Antibody Fv mutations against sulfurtransferase TusB

The target is sulfurtransferase TusB from Methylomonas.

Target sequence: MLHIVASSPVRPEWLERIGSGDDVVLLDAAALSARAGHRDNPLLQSVLDRECGVFVLREYAEACGLAPDAAMAGVAWTDYAGLVDLTVKHPVAHTWR

Starting Fv, numbered sequentially along each chain: VH: QVQLVQSGAEVKKPGSSVKVSCKASGGSFRTFLISWVRQAPGQGLEWMGWIDPGSGKANYAQKFQGRVIITADESSNTAYMELNSLKSEDTAVYYCAKLGELYYFAGGGLYSPALDIWGQGTMVTVSS VL: DIVLTQTPLSLPVSLGDQASISCRSSQSVVDRYGFDSLHWYLQKPGQSPKLLIYKVSNRASGVPDRFSGSGSGTDFTLKISRVEAEDLGVYFCSQNVRRFVFTFGAGTKLELK

Structure prediction before any mutation:
């Protein structure tokens, strides 16, 4: 499953059943949750520890002033084309807001 | 522009420990992933483990589990690798290396990044 | 663990020769996103390893176009179209299909005849 998170703060109940093979994409205000030192980092780290990808859309990160060297380790950068590809790779996508 | 500079060569006796430092400059240390790799004389490369300096989380190769401790100090931008209970077979050059950034773009992605920046290496000699 | 087997272990050449180095993995190095997690490093005499090619065929910054990588799945090749003196050293392939967990080939020494 692809979990699309579009608001902040990121809520644990949105991701509590995430397992290997799932991915998370952070859009809109949720992109800031990937900033190194953000209070949501422990939740995102738990996703990475379950061998799931955590992706930040570059366009939103740039709009928020989040540079690649300011994001928590293990987070991947994507763009709109990469997001489309992720939605194709997953049979189910769900947006949390 | 990122550089990794390691501590100097060491000579150790069997049964002792060594702690090698790896200081980063040029970038945001807490966002790096740092690996440790060793090379015995005339031999290939052997991965030892990695650390995330931002979280303090480290992982170790099974061969070194229980003997290696990898740590990081954000205030000094320095990663450390400590190897305990040294044997003559631990004589090697020890490298720190930074993993590259992760990308996922259409037509290409890098979710398993290479080691893009390497320290100069630290020779550790274990002899009686 | 995934074992990488490089052939040959020693490759004597004359300057200007074409060189070819093989890396074969014991298991697929394709990650769950469909990318081959296979990289090449060059260690020149007395130096640390330096990234040469990442993800099979992508040259690292500053790497000349005489270097090319190819392959997929379990079989990979590094080619040098015209060997120069600065290319001498030991070439290692590596994989990290499990993201941050690496294994390396034993190396191929490119040396003058």
């Amino acid at each position: 499953m692809l979990h699309i998170v579009a608001s902040s703060p990121v809520r644990p109940e949105w991701l509590e059943r995430i397992g290997s093979g799932d991915d998370v994409v952070l859009l809109d205000a949720a992109a800031l949750s990937a900033r190194a030192g953000h209070r949501d980092n422990p939740l995102l780290q738990s996703v990475l520890d379950r061998e799931c990808g955590v992706f930040v859309l570059r366009e939103y990160a740039e709009a928020c002033g989040l540079a690649p060297d300011a994001a928590m380790a293990g987070v991947a950068w994507t763009d709109y084309a990469g997001l489309v590809d992720l939605t194709v790779k997953h049979p189910v996508a769900h947006t949390w807001r | 522009q990122v550089q990794l500079v390691q501590s100097g060569a060491e000579v150790k006796k069997p049964g002792s420990s060594v702690k090698v430092s790896c200081k980063a400059s040029g970038g945001s240390f807490r966002t790096f992933l740092i690996s440790w790799v060793r090379q015995a004389p005339g031999q290939g490369l052997e991965w030892m483990g990695w650390i995330d300096p931002g979280s303090g989380k480290a992982n170790y190769a099974q061969k070194f589990q229980g003997r290696v401790i990898i740590t990081a100090d954000e205030s000094s931008n320095t990663a450390y690798m400590e190897l305990n209970s040294l044997k003559s077979e631990d004589t090697a050059v020890y490298y720190c290396a930074k993993l590259g950034e992760l990308y996922y773009f259409a037509g290409g992605g890098l979710y398993s990044p290479a080691l893009d920046i390497w320290g100069q290496g630290t020779m550790v000699t274990v002899s009686s | 663990d995934i074992v990488l087997t490089q052939t040959p272990l020693s490759l004597p050449v004359s300057l200007g020769d074409q060189a070819s180095i093989s890396c074969r993995s014991s298991q697929s190095v394709v990650d769950r996103y469909g990318f081959d997690s296979l990289h090449w490093y060059l260690q020149k005499p007395g130096q640390s390893p330096k990234l040469l090619i990442y993800k099979v065929s992508n040259r690292a910054s500053g790497v000349p176009d005489r270097f090319s990588g190819s392959g997929s799945g379990t079989d990979f090749t590094l080619k040098i179209s015209r060997v120069e003196a600065e290319d001498l050293g030991v070439y290692f392939c590596s994989q990290n299909v499990r993201r941050f967990v690496f294994t390396f080939g034993a190396g191929t020494k490119l040396e003058l005849k």

All structures and binding effects described here come from computation, and none has been measured.

Mutant 1. Heavy T31->Y and heavy D52->F. T31 hydrogen-bonds to the target D69 backbone and lies against D69, A70 and A71, while D52 grazes target Q45 and A73. Predicted affinity falls relative to the parent sequence, the best design so far. The complex cannot be modelled reliably, but two new rings may crowd this target loop.

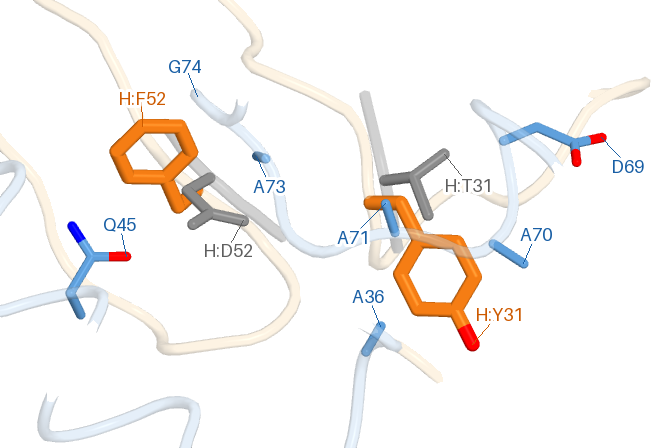
Heavy T31->Y and D52->F near target Q45, D69 and A73, with old side chains gray, new ones orange and target residues blue. The close-ups each come from a single predicted structure, whose polar contacts are dashed; the discussion ignores those that don't recur across predictions.

Mutant 2. Heavy S28->R, heavy Y104->T and light Y33->K. S28 hydrogen-bonds to the target D69 backbone. Y104 covers target F55, G82, L86 and K89 and hydrogen-bonds to W77, T78 and D85. Y33 bonds to target D23 and rests against F55 and L86. The modelled interaction gets much weaker. No dependable pose emerges, plausibly because both rings leave the hydrophobic patch at target F55 and L86.

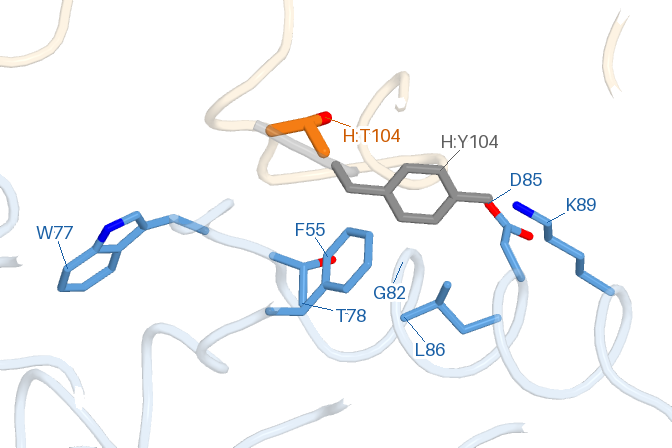
Heavy Y104->T beside target F55, D85 and L86.

Mutant 3. Heavy E101->Q and light F100->W. E101 brushes target P68 and D69, and F100 brushes target G74. Predicted affinity rises, and this becomes the parent sequence. Q101 now sits against P68 and W100 against G74. Removing a negative charge near D69 may help, though the two mutations are not separated.

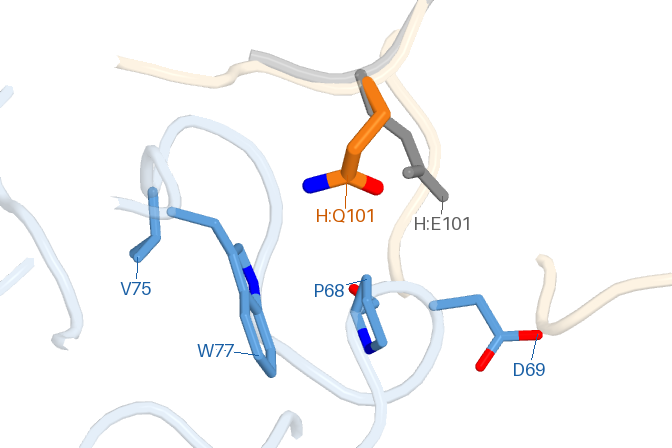
Heavy E101->Q beside target P68 and D69.

Mutant 4. Heavy L102->V and heavy F105->Y. L102 contacts target G74 and A76 and makes a main-chain hydrogen bond with W77, while F105 lies against target R58, T78 and D79. Predicted affinity holds about level, so the parent sequence stays. V102 keeps A76 and the W77 bond, but Y105 makes only glancing contact. Light R98 gains a salt bridge to target E51 and light R99 a bond to the G74 backbone, perhaps offsetting the looser packing.

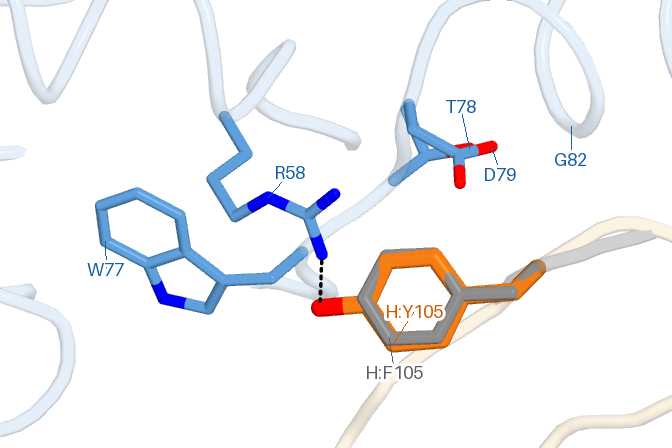
Heavy F105->Y beside target R58, T78 and D79.

Mutant 5. Heavy L102->D and light R99->Y. L102 lies against target G74 and A76 and pairs with the W77 backbone, whereas R99 only skims target L48, D49, E51 and C52. Predicted affinity falls sharply. The binding geometry becomes uncertain. Burying a carboxylate against the nonpolar A76 is probably costly, and Y99 may also contribute.

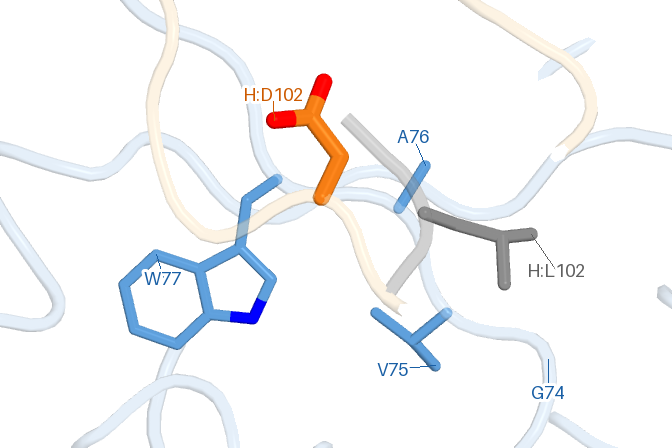
Heavy L102->D laid onto the parent's pose, beside target G74, A76 and W77.

Mutant 6. Heavy L102->F and heavy Y111->F. L102 touches target G74, A76 and W77, and Y111 touches target G53, F55 and A76. The modelled interaction is essentially unchanged, and neither mutation is kept. F102 preserves the leucine's contacts, F111 has no lasting contact, and light R98 pairs with target E51. Heavy 102 seems to accept hydrophobic side chains of several sizes.

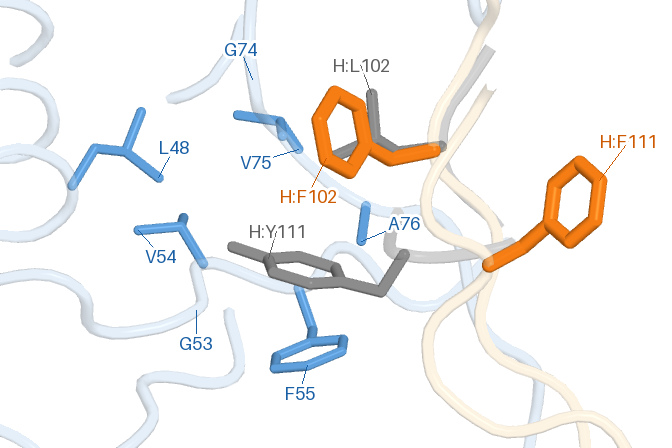
Heavy L102->F and Y111->F near target F55, G74 and A76.

Mutant 7. Heavy T31->D, heavy Q101->Y and light Y33->D. T31 lies along target D69 to A71, Q101 meets target P68, and Y33 engages target D23, F55 and L86. The modelled interaction gets far weaker. With no reliable structure, the cause is open, but the new aspartates would face target D69 and D23, inviting repulsion.

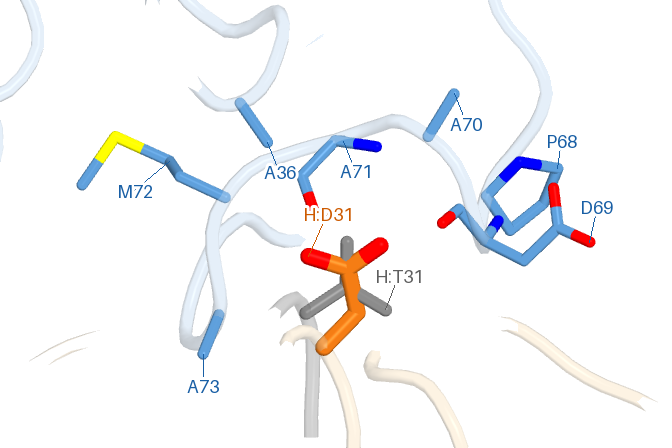
Heavy T31->D beside target D69, A70 and A71.

Mutant 8. Heavy L102->P, light R32->I and light R99->K. L102 pairs with the target W77 backbone, and R99 is in faint contact around target E51. R32 forms a salt bridge with target D23 and hydrogen-bonds to the backbones of G21, D22 and E51. Predicted affinity falls steeply. The Fv has no well-defined placement. Isoleucine cannot reproduce the arginine's polar network, and proline lacks a backbone NH, so either could be responsible.

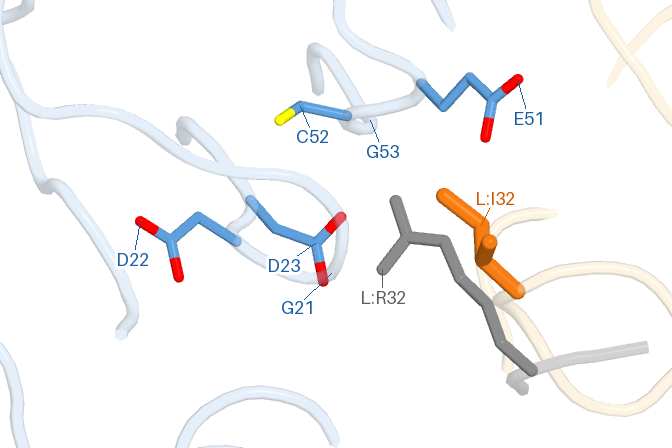
Light R32->I beside target G21, D22, D23 and E51.

Mutant 9. Heavy F105->L and light R32->Y. F105 rests against target R58, T78 and D79, and R32 holds the acidic site around target D23. Again predicted affinity falls by a wide margin. No trustworthy pose is found. Because mutant 4 tolerates looser contact at heavy 105, losing the arginine's charge and hydrogen bonds is the likelier cause.

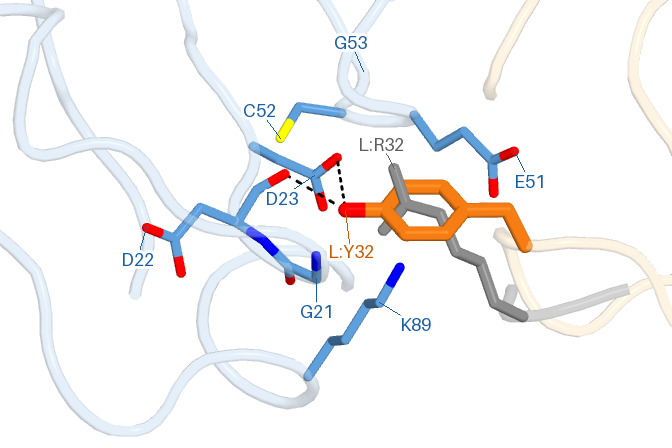
Light R32->Y beside target D22, D23 and E51.

Mutant 10. Heavy R30->Y and heavy Y104->L. R30 touches target A36, while Y104 spans target F55, G82, D85 and L86. The modelled interaction gets weaker. Y30 makes no persistent contact, and heavy S28 gains a bond to the target D69 backbone. L104 retains F55, L86 and the main-chain bonds to target W77 and T78, but loses G82 and the hydrogen bond to D85. Leucine appears to do only part of the tyrosine's job.

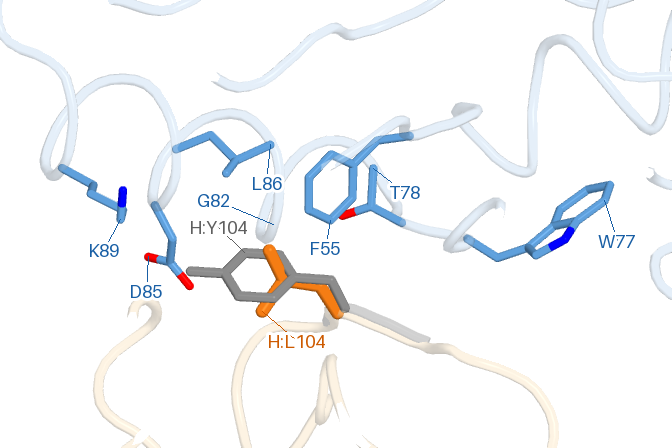
Heavy Y104->L beside target F55, G82, D85 and L86.

Mutant 11. Heavy T31->M and light Y33->H. T31 hydrogen-bonds to the target D69 backbone, and Y33 bonds to target D23 while covering F55 and L86. A large fall in predicted affinity follows. The complex is too uncertain to read contacts from. Methionine has no hydroxyl, and histidine is shorter and more polar than tyrosine, so both sites may suffer.

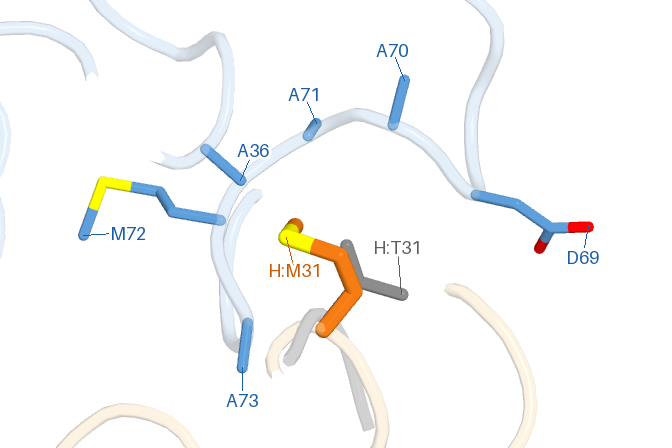
Heavy T31->M beside target D69, A70 and A71.

Mutant 12. Heavy D52->N, heavy Y103->W and heavy F105->Y. D52 grazes target Q45 and A73, Y103 lies against target W77, and F105 against target R58, T78 and D79. The modelled interaction gets stronger, and all three mutations enter the parent sequence. N52 hydrogen-bonds to Q45 and the A73 backbone, as its amide can donate bonds where a carboxylate cannot. The larger W103 adds target R58 and P68, and heavy S55 meets Q45. Y105 only brushes target G82, so the gain probably comes from the other two mutations.

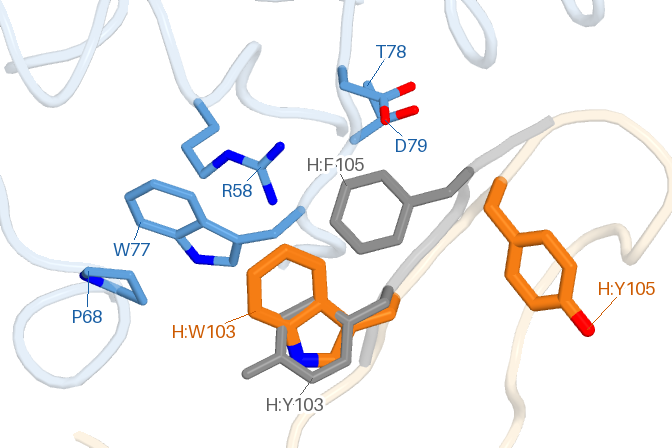
Heavy Y103->W and F105->Y near target R58, P68 and W77.

Mutant 13. Light Y33->D and light W100->E. Y33 engages target D23, F55 and L86, and W100 covers target G74. Predicted affinity falls heavily. D33 trades its contacts for a salt bridge to target K89, and E100 finds no stable partner. Light R32 loses target G21 and sits near the like-charged K89, and light R99 loses its bond to the target C52 backbone. The new ion pair apparently cannot make up for the lost aromatic packing and these disruptions.

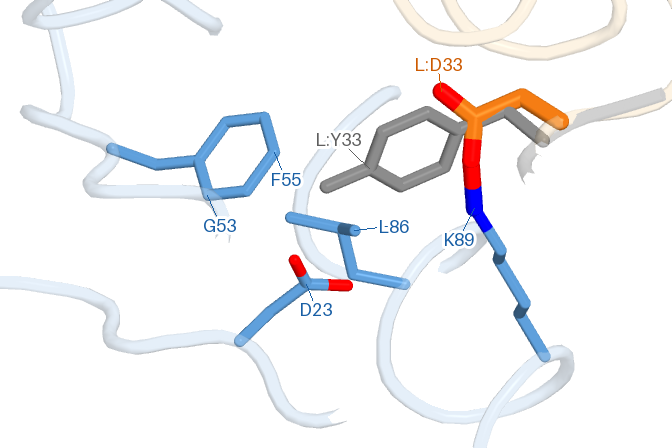
Light Y33->D beside target D23, F55, L86 and K89.

Mutant 14. Heavy F32->Y and light W100->F. F32 skims target A73, and W100 rests against target G74. Predicted affinity rises, giving a new parent sequence. Y32 still only skims A73, while F100 reaches target L48 as well as G74. The smaller ring may fit better here, but it restores the starting residue, so the contacts do not fully explain the gain. This also suggests that Q101 drove mutant 3.

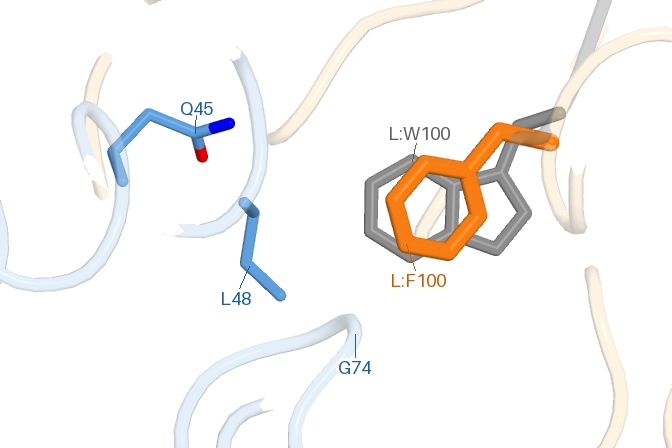
Light W100->F beside target L48 and G74.

Mutant 15. Heavy L102->V and heavy Y104->N. L102 contacts target G74, A76 and W77, and Y104 contacts target F55, W77, T78, G82, D85 and L86. The modelled interaction gets much weaker. V102 has no lasting contact, N104 merely grazes target R58 and W77, and both main-chain bonds to W77 disappear. Heavy T31 and light Y33 also shift. Since mutant 4 tolerates V102, the missing tyrosine probably unseats the loop.

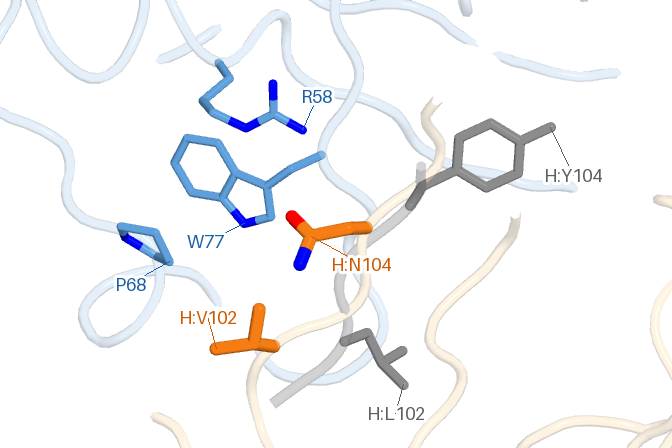
Heavy Y104->N and L102->V, with the old binder laid onto the new pose, near target R58, P68 and W77.

Mutant 16. Heavy R30->G, heavy A106->G and heavy G107->N. R30 touches target A36, A106 touches target A81 and D85, and G107 brushes D85. Predicted affinity barely moves, and the parent sequence stands. The glycines make only light contact and N107 nothing steady. Heavy Y104 loses its bond to D85 and heavy W103 loses target P68, but heavy T31, L33 and Q101 gain contacts with target D69, A73 and W77, respectively, which may compensate.

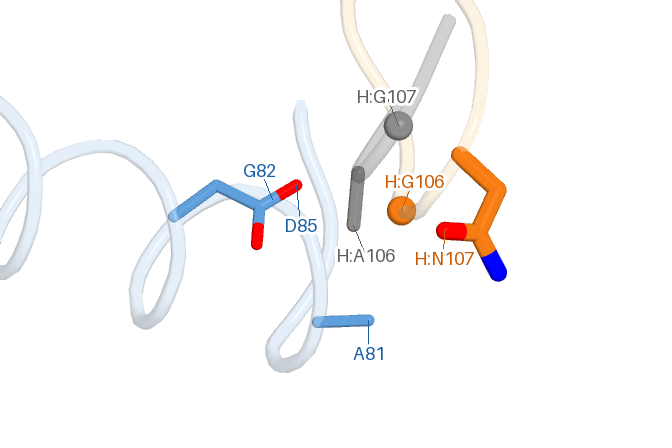
Heavy A106->G and G107->N beside target A81, G82 and D85.

The best design is mutant 14, which carries heavy F32->Y, D52->N, E101->Q, Y103->W and F105->Y with the original light chain. Its predicted affinity is far above that of the start, and its modelled interface is moderately confident.

Final sequence: VH: QVQLVQSGAEVKKPGSSVKVSCKASGGSFRTYLISWVRQAPGQGLEWMGWINPGSGKANYAQKFQGRVIITADESSNTAYMELNSLKSEDTAVYYCAKLGQLWYYAGGGLYSPALDIWGQGTMVTVSS VL: DIVLTQTPLSLPVSLGDQASISCRSSQSVVDRYGFDSLHWYLQKPGQSPKLLIYKVSNRASGVPDRFSGSGSGTDFTLKISRVEAEDLGVYFCSQNVRRFVFTFGAGTKLELK

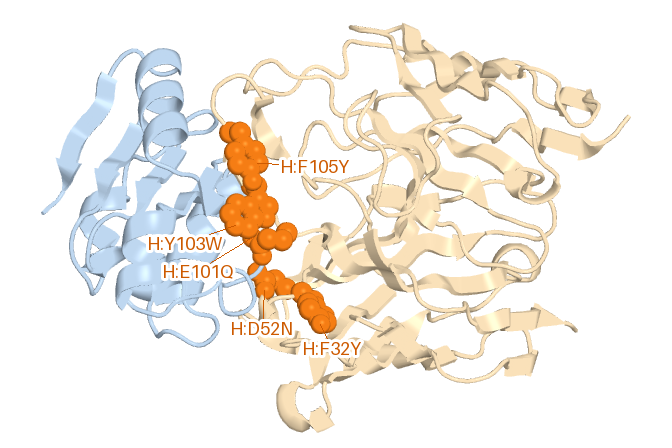
The final complex, with the target pale blue, the binder pale orange and side chains that differ from the start as orange spheres.

The predictions favor a heavy CDR3 that pairs its backbone with target W77 and T78, with a hydrophobic residue at heavy 102, tryptophan at heavy 103 and tyrosine at heavy 104. Heavy Y104 and light Y33 cover target F55 and L86 while hydrogen-bonding to D85 and D23, respectively. Light 32 suits arginine for the acidic site around target D23, and light 100 suits an aromatic ring against L48 and G74. Neutral amides are favored at heavy 52 and 101, and a small hydroxyl-bearing threonine at heavy 31. Heavy 30, 105 to 107 and 111 appear more forgiving. The predictions argue against replacing either central tyrosine or light R32, adding bulk at heavy 31, putting proline at heavy 102, and placing carboxylates against the target's acidic or nonpolar surfaces. Every mutant combines mutations, so these preferences for individual positions remain inferences.